Target, an acyl carrier protein from Protostomia: KKFLSHVPLTLDMVNQRVLLVLRLYDKINPDKLTLESHFINDLGLDSLDHVEVIMAIEDEFGFEIPDSDAERLLTPAHIVQYIADKEDLH

Starting antibody variable domains: VH: QVQLQQSGPELVKPGASVKMSCKASGYTFTLYFIGWVKQRTGQGLEWIGEIDPLNGNTYYNEKFKDKATLTADKSSNTAYMQLSSLTSEDSAVYFCARIVMVYGDSFAYWGQGTTVTVSS VL: DIELTQSPASLSASVGETVTITCRASGNIDNRLAWYQQKQGKSPQLLVYKASNLADGVPSRFSGSGSGTQYSLKINSLQPEDFGSYYCQHGSSSSSYTFGGGTKLEIK

Modelled complex:
Amino acid sequence: KKFLSHVPLTLDMVNQRVLLVLRLYDKINPDKLTLESHFINDLGLDSLDHVEVIMAIEDEFGFEIPDSDAERLLTPAHIVQYIADKEDLH
Amino acid sequence: QVQLQQSGPELVKPGASVKMSCKASGYTFTLYFIGWVKQRTGQGLEWIGEIDPLNGNTYYNEKFKDKATLTADKSSNTAYMQLSSLTSEDSAVYFCARIVMVYGDSFAYWGQGTTVTVSS
Amino acid sequence: DIELTQSPASLSASVGETVTITCRASGNIDNRLAWYQQKQGKSPQLLVYKASNLADGVPSRFSGSGSGTQYSLKINSLQPEDFGSYYCQHGSSSSSYTFGGGTKLEIK
């Protein structure tokens, strides 16, 4: 018999992992990074940078984010929300 | 488990304002947009706007930008909509709903609706 | 802004029949279309998201299909509890949402 999960993913862990991925992105100034920071308006990323950020998130969490969904993900909080819904977290 | 509890019916006079509430429970309030939808008796659904409760940012249907004001209170997990300068055209049921981004911005969880009746 | 044209506006059918409701978008919406059922006096309930995915708890007799600008909701083996109104809906990253005009399904 197979088990469906090993270690439950929590909202706090998603939060921490998202922020970690973003701190490691070389074009983000970590001093300006908060859950509310807008990638374009606050962090100065362009559209290619945004794609790269989304790809890094996909790699960290192991699933694809369709381009049409990704367009809405403009802050770290939006990404956390998306992952929380994807993973059925509360 | 996810619940959106809306405030009770309102009977109001033309020209007045009304403020209704949508109290969320069963999830982390600040992570999810709340959308608002109007339905006049016997008619279809109209999107009014949405709010990001984390930062208070709002997006409105152009038709409602001078009619509706959306706010959210993080400490009480409650979203609000204020309707101003009421006319008979504003008599309707108003729903709040939680937007689910992974479902392509669909509304999976709805409040029970607040009925607003505008009469002299 | 995307406009959704839903047809038919009303429909009568008997229990056991199969019905199809259509929703046409004014431009390509890349399967970002949802279907809702609303029974009289109640809140809408999500049936289908992203054109073809059934929401939790929705009977398998409901199915959604389509792509581009043309989408359909199909109800196989119609049951008495299926009467009510049905709406399609599109939302986008620009925070622009629109609903179709609705289809009133009457059983009989």

The site is largely helical and includes target S68, D69, E71, R72, H78, Q81, Y82, D85 and K86, along with L11 and loop residues such as E36 and H90. Numbering runs sequentially along each chain, not by an antibody scheme. All structures and effects on binding here are computed, and none has been tested experimentally. Each mutant is built on, and compared with, the best design so far.

## Mutant 1

Q: Light-chain R32 lies against target S68, hydrogen-bonds to it, and forms a salt bridge with D69. What does R32V do?

A: It is predicted to be very harmful. No reliable complex emerges, probably because valine has neither the reach nor the charge to pair with target D69.

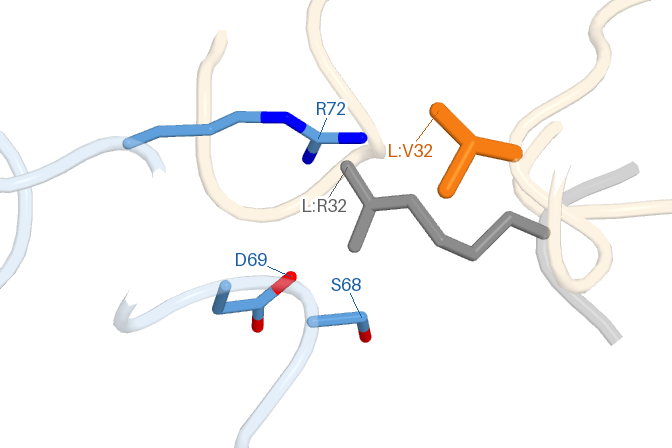
Light-chain R32V with target S68, D69 and R72; in the close-ups, old side chains are gray, new ones orange and target residues blue. Each close-up shows one of several predicted models, with close polar atoms joined by dashes; the text follows the consensus of the predictions, so the two can differ.

## Mutant 2

Q: Heavy-chain I99 only grazes target R72 and Q81. How does I99H fare?

A: The model predicts serious harm and cannot place the antibody with confidence. Such slight contacts do not explain this; isoleucine may instead support the shape of CDR-H3.

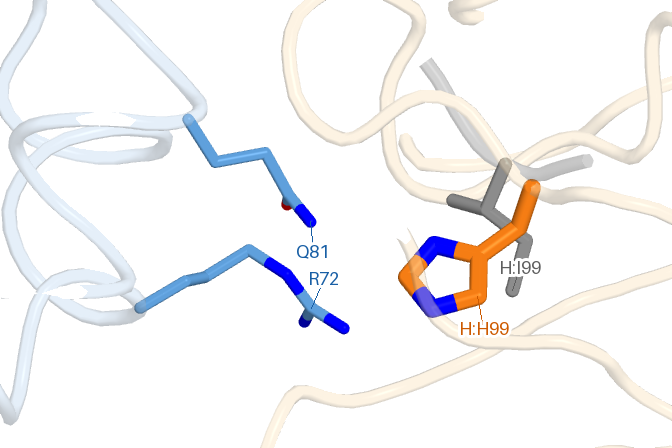
Heavy-chain I99H with target R72 and Q81.

## Mutant 3

Q: Heavy-chain D105 rests against target R72 in a salt bridge, while light-chain S92 has no stable contact. What about heavy-chain D105S with light-chain S92G?

A: The pair is predicted to be harmful, and its binding pose is uncertain. Losing a charge partner for target R72 is a plausible cause, though glycine could also loosen CDR-L3.

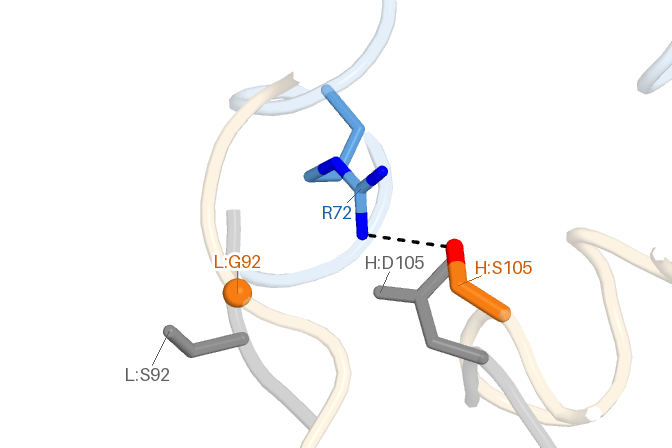
Heavy-chain D105S and light-chain S92G with target R72.

## Mutant 4

Q: Heavy-chain V100 touches target D85, and heavy-chain V102 sits against Y82, D85 and K86. What follows from V100Q/V102F?

A: This mutant is predicted to be very helpful and becomes the best design so far. Heavy-chain Q100 just brushes target Q81 and D85, F102 keeps valine's partners, and the M101 backbone gains a hydrogen bond to target Q81. The larger ring may cover its patch more fully, but neither mutation is tested alone.

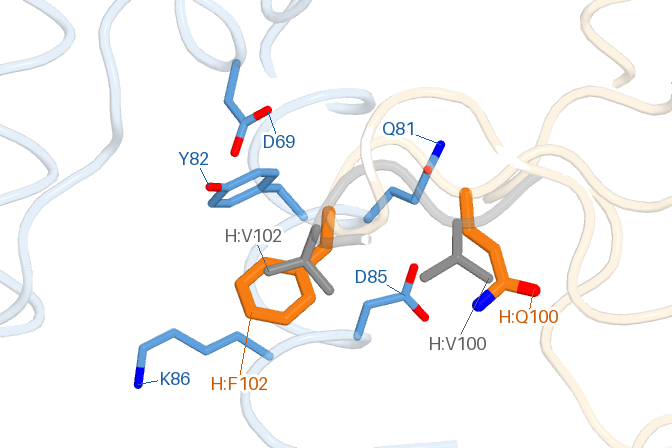
Heavy-chain V100Q/V102F with target D69, Q81, Y82, D85 and K86.

## Mutant 5

Q: Heavy-chain G26 skims target H90, and light-chain R32 holds S68 and D69. How does heavy-chain G26S with light-chain R32V compare?

A: The prediction is strongly harmful. The serine makes no lasting contact, and the valine leans on target R72 instead of S68 and D69. Given mutant 1, light-chain R32V is the likelier cause.

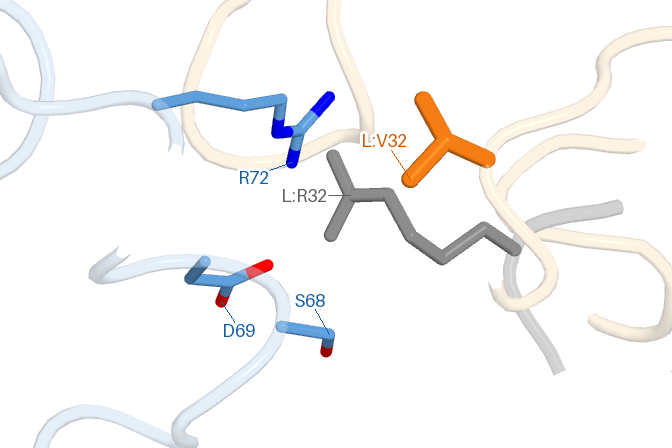
Light-chain R32V with target S68, D69 and R72.

## Mutant 6

Q: Heavy-chain I99 still lies at the fringe of target R72 and Q81. What does I99N do?

A: It is predicted to be harmful. Asparagine grazes the same residues, but the heavy-chain L31 backbone loses its hydrogen bond to target Q81, and light-chain S93 leaves E71. Both polar replacements suggest that a hydrophobic residue here helps position the surrounding loops.

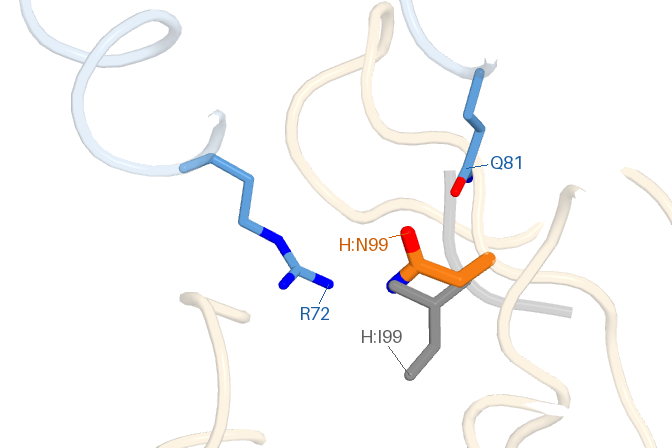
Heavy-chain I99N with target R72 and Q81.

## Mutant 7

Q: Heavy-chain D105 pairs with target R72, and light-chain S93 touches E71 and R72. What happens with heavy-chain D105Y and light-chain S93H?

A: Together they are predicted to be very harmful, leaving no dependable pose. As in mutant 3, target R72 loses an acidic partner, and the new rings may also crowd it.

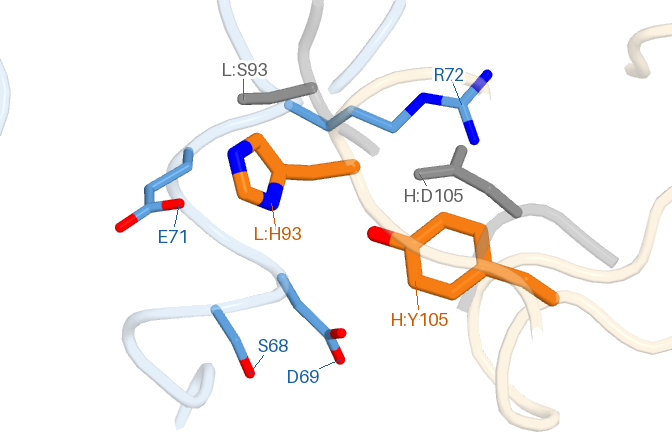
Heavy-chain D105Y and light-chain S93H with target S68, D69, E71 and R72.

## Mutant 8

Q: Heavy-chain L31 contacts target L11, V80 and Q81, with a backbone hydrogen bond to Q81; light-chain S93 touches E71 and R72. What about heavy-chain L31R with light-chain S93I?

A: The combination is predicted to be harmless but no improvement, so it is not kept. The arginine lies against target A77 and Q81, and the isoleucine keeps serine's partners. Heavy-chain Y32 gains a hydrogen bond to target Q81 while heavy-chain R98 loses its salt bridge to D85, so gains and losses may cancel.

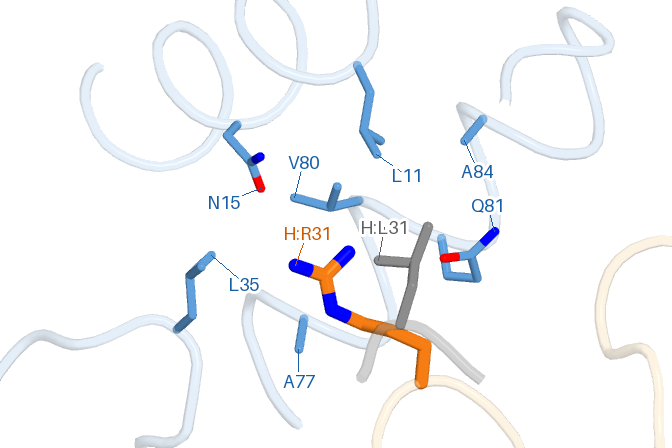
Heavy-chain L31R with target L11, N15, L35, A77, V80, Q81 and A84.

## Mutant 9

Q: Heavy-chain G26 is at the edge of target H90. Heavy-chain M101 spans R72, H78 and Q81, its backbone bonding to Q81. How does G26Q/M101H fare?

A: It is expected to be harmful. Glutamine remains peripheral, while histidine gives up methionine's packing and makes only a backbone hydrogen bond to target D85. A rigid ring may fit less well than a flexible chain, though G26Q could contribute.

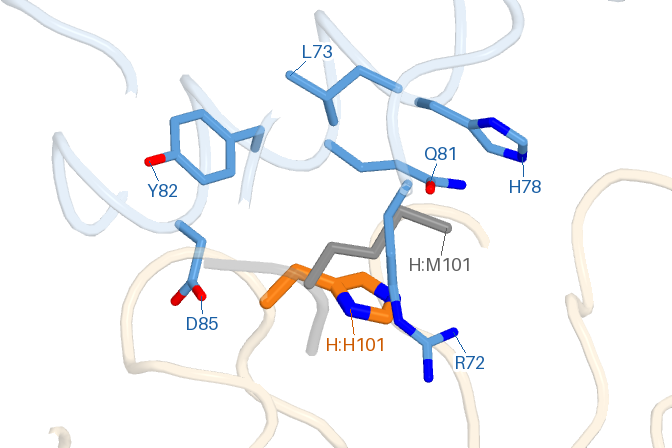
Heavy-chain M101H with target R72, L73, H78, Q81, Y82 and D85.

## Mutant 10

Q: Heavy-chain F33 rests on target H78, and heavy-chain E50 forms a salt bridge with R72. What does F33Y/E50I do?

A: Severe harm is predicted. Tyrosine hydrogen-bonds to target H78, but isoleucine finds no stable partner, and heavy-chain D105 stops packing against R72. The lost salt bridge is the likely cost, although the mutations are not separated.

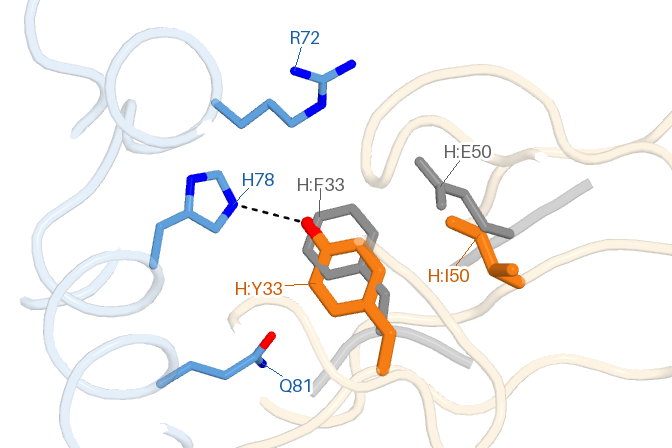
Heavy-chain F33Y/E50I with target R72, H78 and Q81.

## Mutant 11

Q: Heavy-chain Y32 lies against target Q81 and D85 and hydrogen-bonds to D85. What is the effect of Y32F?

A: It is predicted to be harmless, with no real gain, and is set aside. The ring still meets target D85, and the heavy-chain M101 backbone shifts its hydrogen bond from Q81 to D85. The hydroxyl appears dispensable.

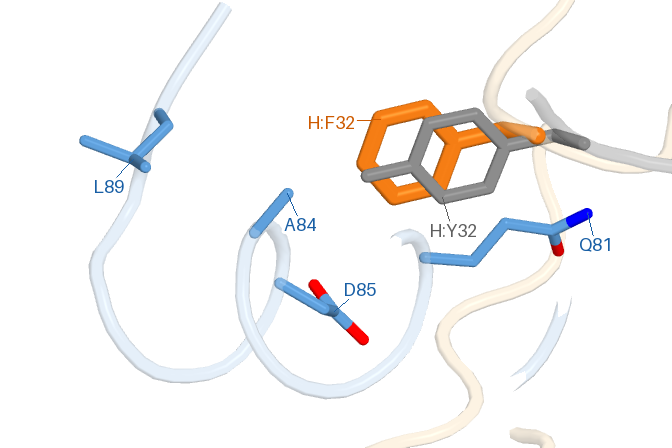
Heavy-chain Y32F with target Q81, A84, D85 and L89.

## Mutant 12

Q: Heavy-chain L31 contacts target L11, V80 and Q81, and heavy-chain Y103 brushes D85. What follows from L31D/Y103S?

A: This pair is predicted to be highly harmful, and no convincing complex forms. Short, charged aspartate may suit the hydrophobic patch poorly, whereas the long arginine of mutant 8 can pack elsewhere. Losing the tyrosine could matter too.

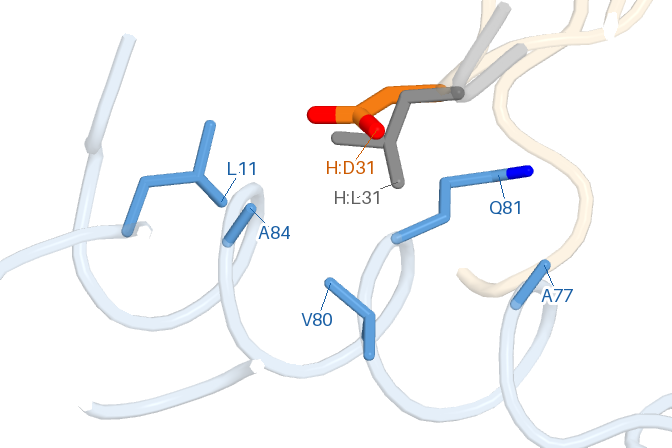
Heavy-chain L31D, laid onto the earlier design's pose, with target L11, A77, V80, Q81 and A84.

## Mutant 13

Q: Heavy-chain Y32 meets target Q81 and D85, while light-chain R32 holds S68 and D69. How does heavy-chain Y32R with light-chain R32L compare?

A: It comes out harmful in the prediction. The new arginine forms a salt bridge with target D85 and a hydrogen bond to the L89 backbone, but the leucine only skims S68 and R72. The new bonds apparently fail to offset the lost pairing with target D69.

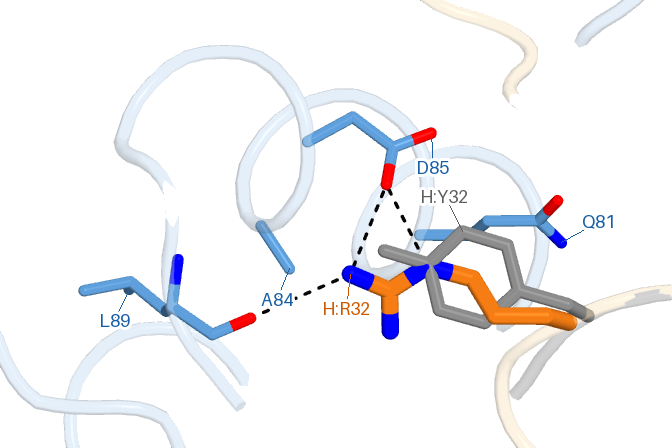
Heavy-chain Y32R with target Q81, A84, D85 and L89.

## Mutant 14

Q: Neither heavy-chain S106 nor F107 has a stable contact with the target. What does S106T/F107M do?

A: It is predicted to be helpful, and both mutations are carried forward. Neither new residue contacts the target steadily, so the cause is unclear. CDR-H3 may settle differently: the heavy-chain M101 backbone trades target Q81 for D85, and the F102 backbone also bonds to D85.

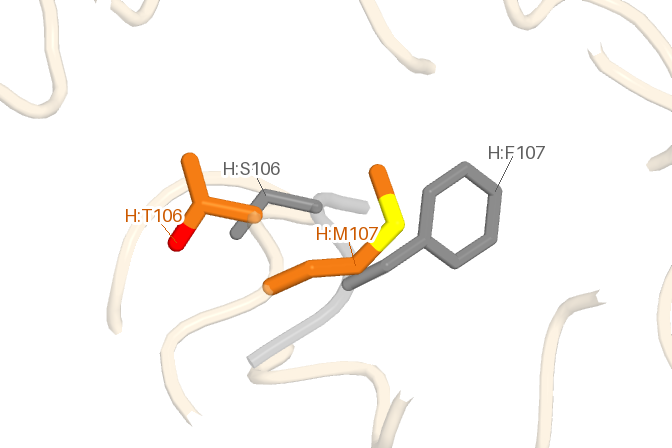
Heavy-chain S106T/F107M, with no target residue near enough to draw.

## Mutant 15

Q: Heavy-chain T28 hydrogen-bonds to the target H90 backbone. Heavy-chain F102 covers Y82, D85 and K86, its backbone bonding to D85. What about T28D/F102V?

A: The pair is predicted to be harmful. Aspartate loses the hydrogen bond and only grazes target L11 and H90. Valine keeps phenylalanine's partners with less surface, and heavy-chain Y103 stops packing against target D85. Either mutation could be responsible.

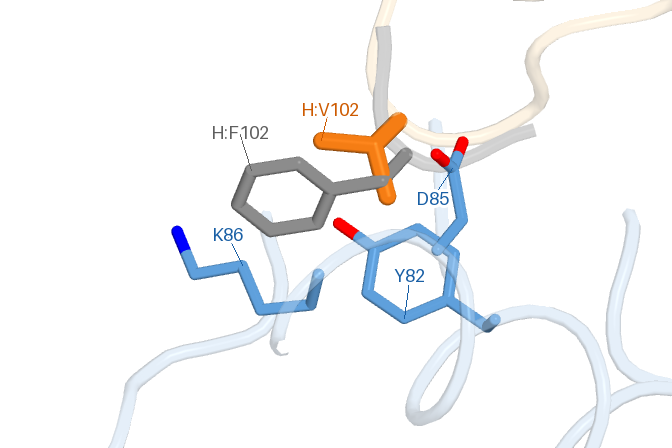
Heavy-chain F102V with target Y82, D85 and K86.

## Mutant 16

Q: Heavy-chain L54 rests against target E36. What is the effect of L54R?

A: The model predicts it to be helpful, and it is kept. Arginine forms a salt bridge with target E36 and packs against A77, probably because its positive tip suits the acid while its long stem preserves nonpolar contact.

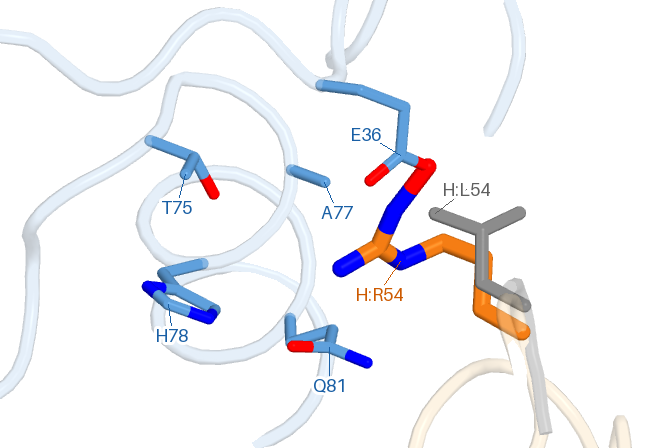
Heavy-chain L54R with target E36, T75, A77, H78 and Q81.

## The best design

The overall best carries heavy-chain L54R/V100Q/V102F/S106T/F107M and an unchanged light chain. It has a confidently modeled interface and is predicted to bind far better than the start.

Final sequences: VH: QVQLQQSGPELVKPGASVKMSCKASGYTFTLYFIGWVKQRTGQGLEWIGEIDPRNGNTYYNEKFKDKATLTADKSSNTAYMQLSSLTSEDSAVYFCARIQMFYGDTMAYWGQGTTVTVSS VL: DIELTQSPASLSASVGETVTITCRASGNIDNRLAWYQQKQGKSPQLLVYKASNLADGVPSRFSGSGSGTQYSLKINSLQPEDFGSYYCQHGSSSSSYTFGGGTKLEIK

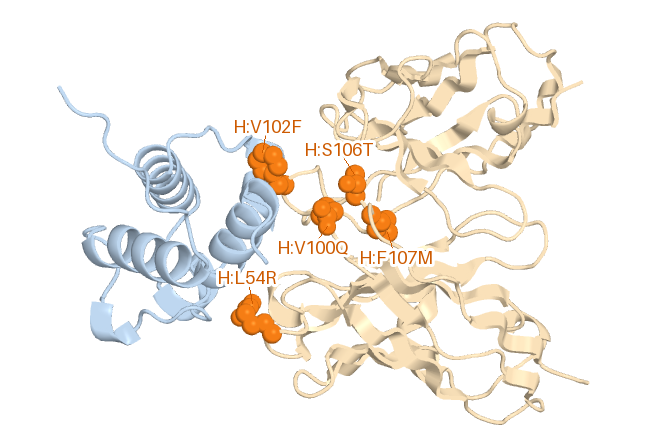
The final complex, with the target pale blue, the antibody pale orange and side chains that differ from the start as orange spheres.

## What this target wants

The predictions favor matched charges: light-chain R32 and K50 against target D69, heavy-chain E50 and D105 around target R72, and heavy-chain R54 against target E36. Single mutations support light-chain R32 and heavy-chain R54 directly; the evidence for the acids comes from paired mutations.

Along the target helix bearing Q81, Y82 and D85, the models favor flexible, hydrophobic heavy-chain M101 and aromatic F102, with their backbones and Q100 hydrogen-bonding to D85. Heavy-chain position 32 accepts either tyrosine or phenylalanine. Behind these contacts, the predictions favor hydrophobic heavy-chain I99 and the T106/M107 pair.

They argue against removing the charge partners of target D69 or R72 and against polar residues at heavy-chain 99. Less certainly, they disfavor histidine at heavy-chain 101 and aspartate at heavy-chain 28 or 31.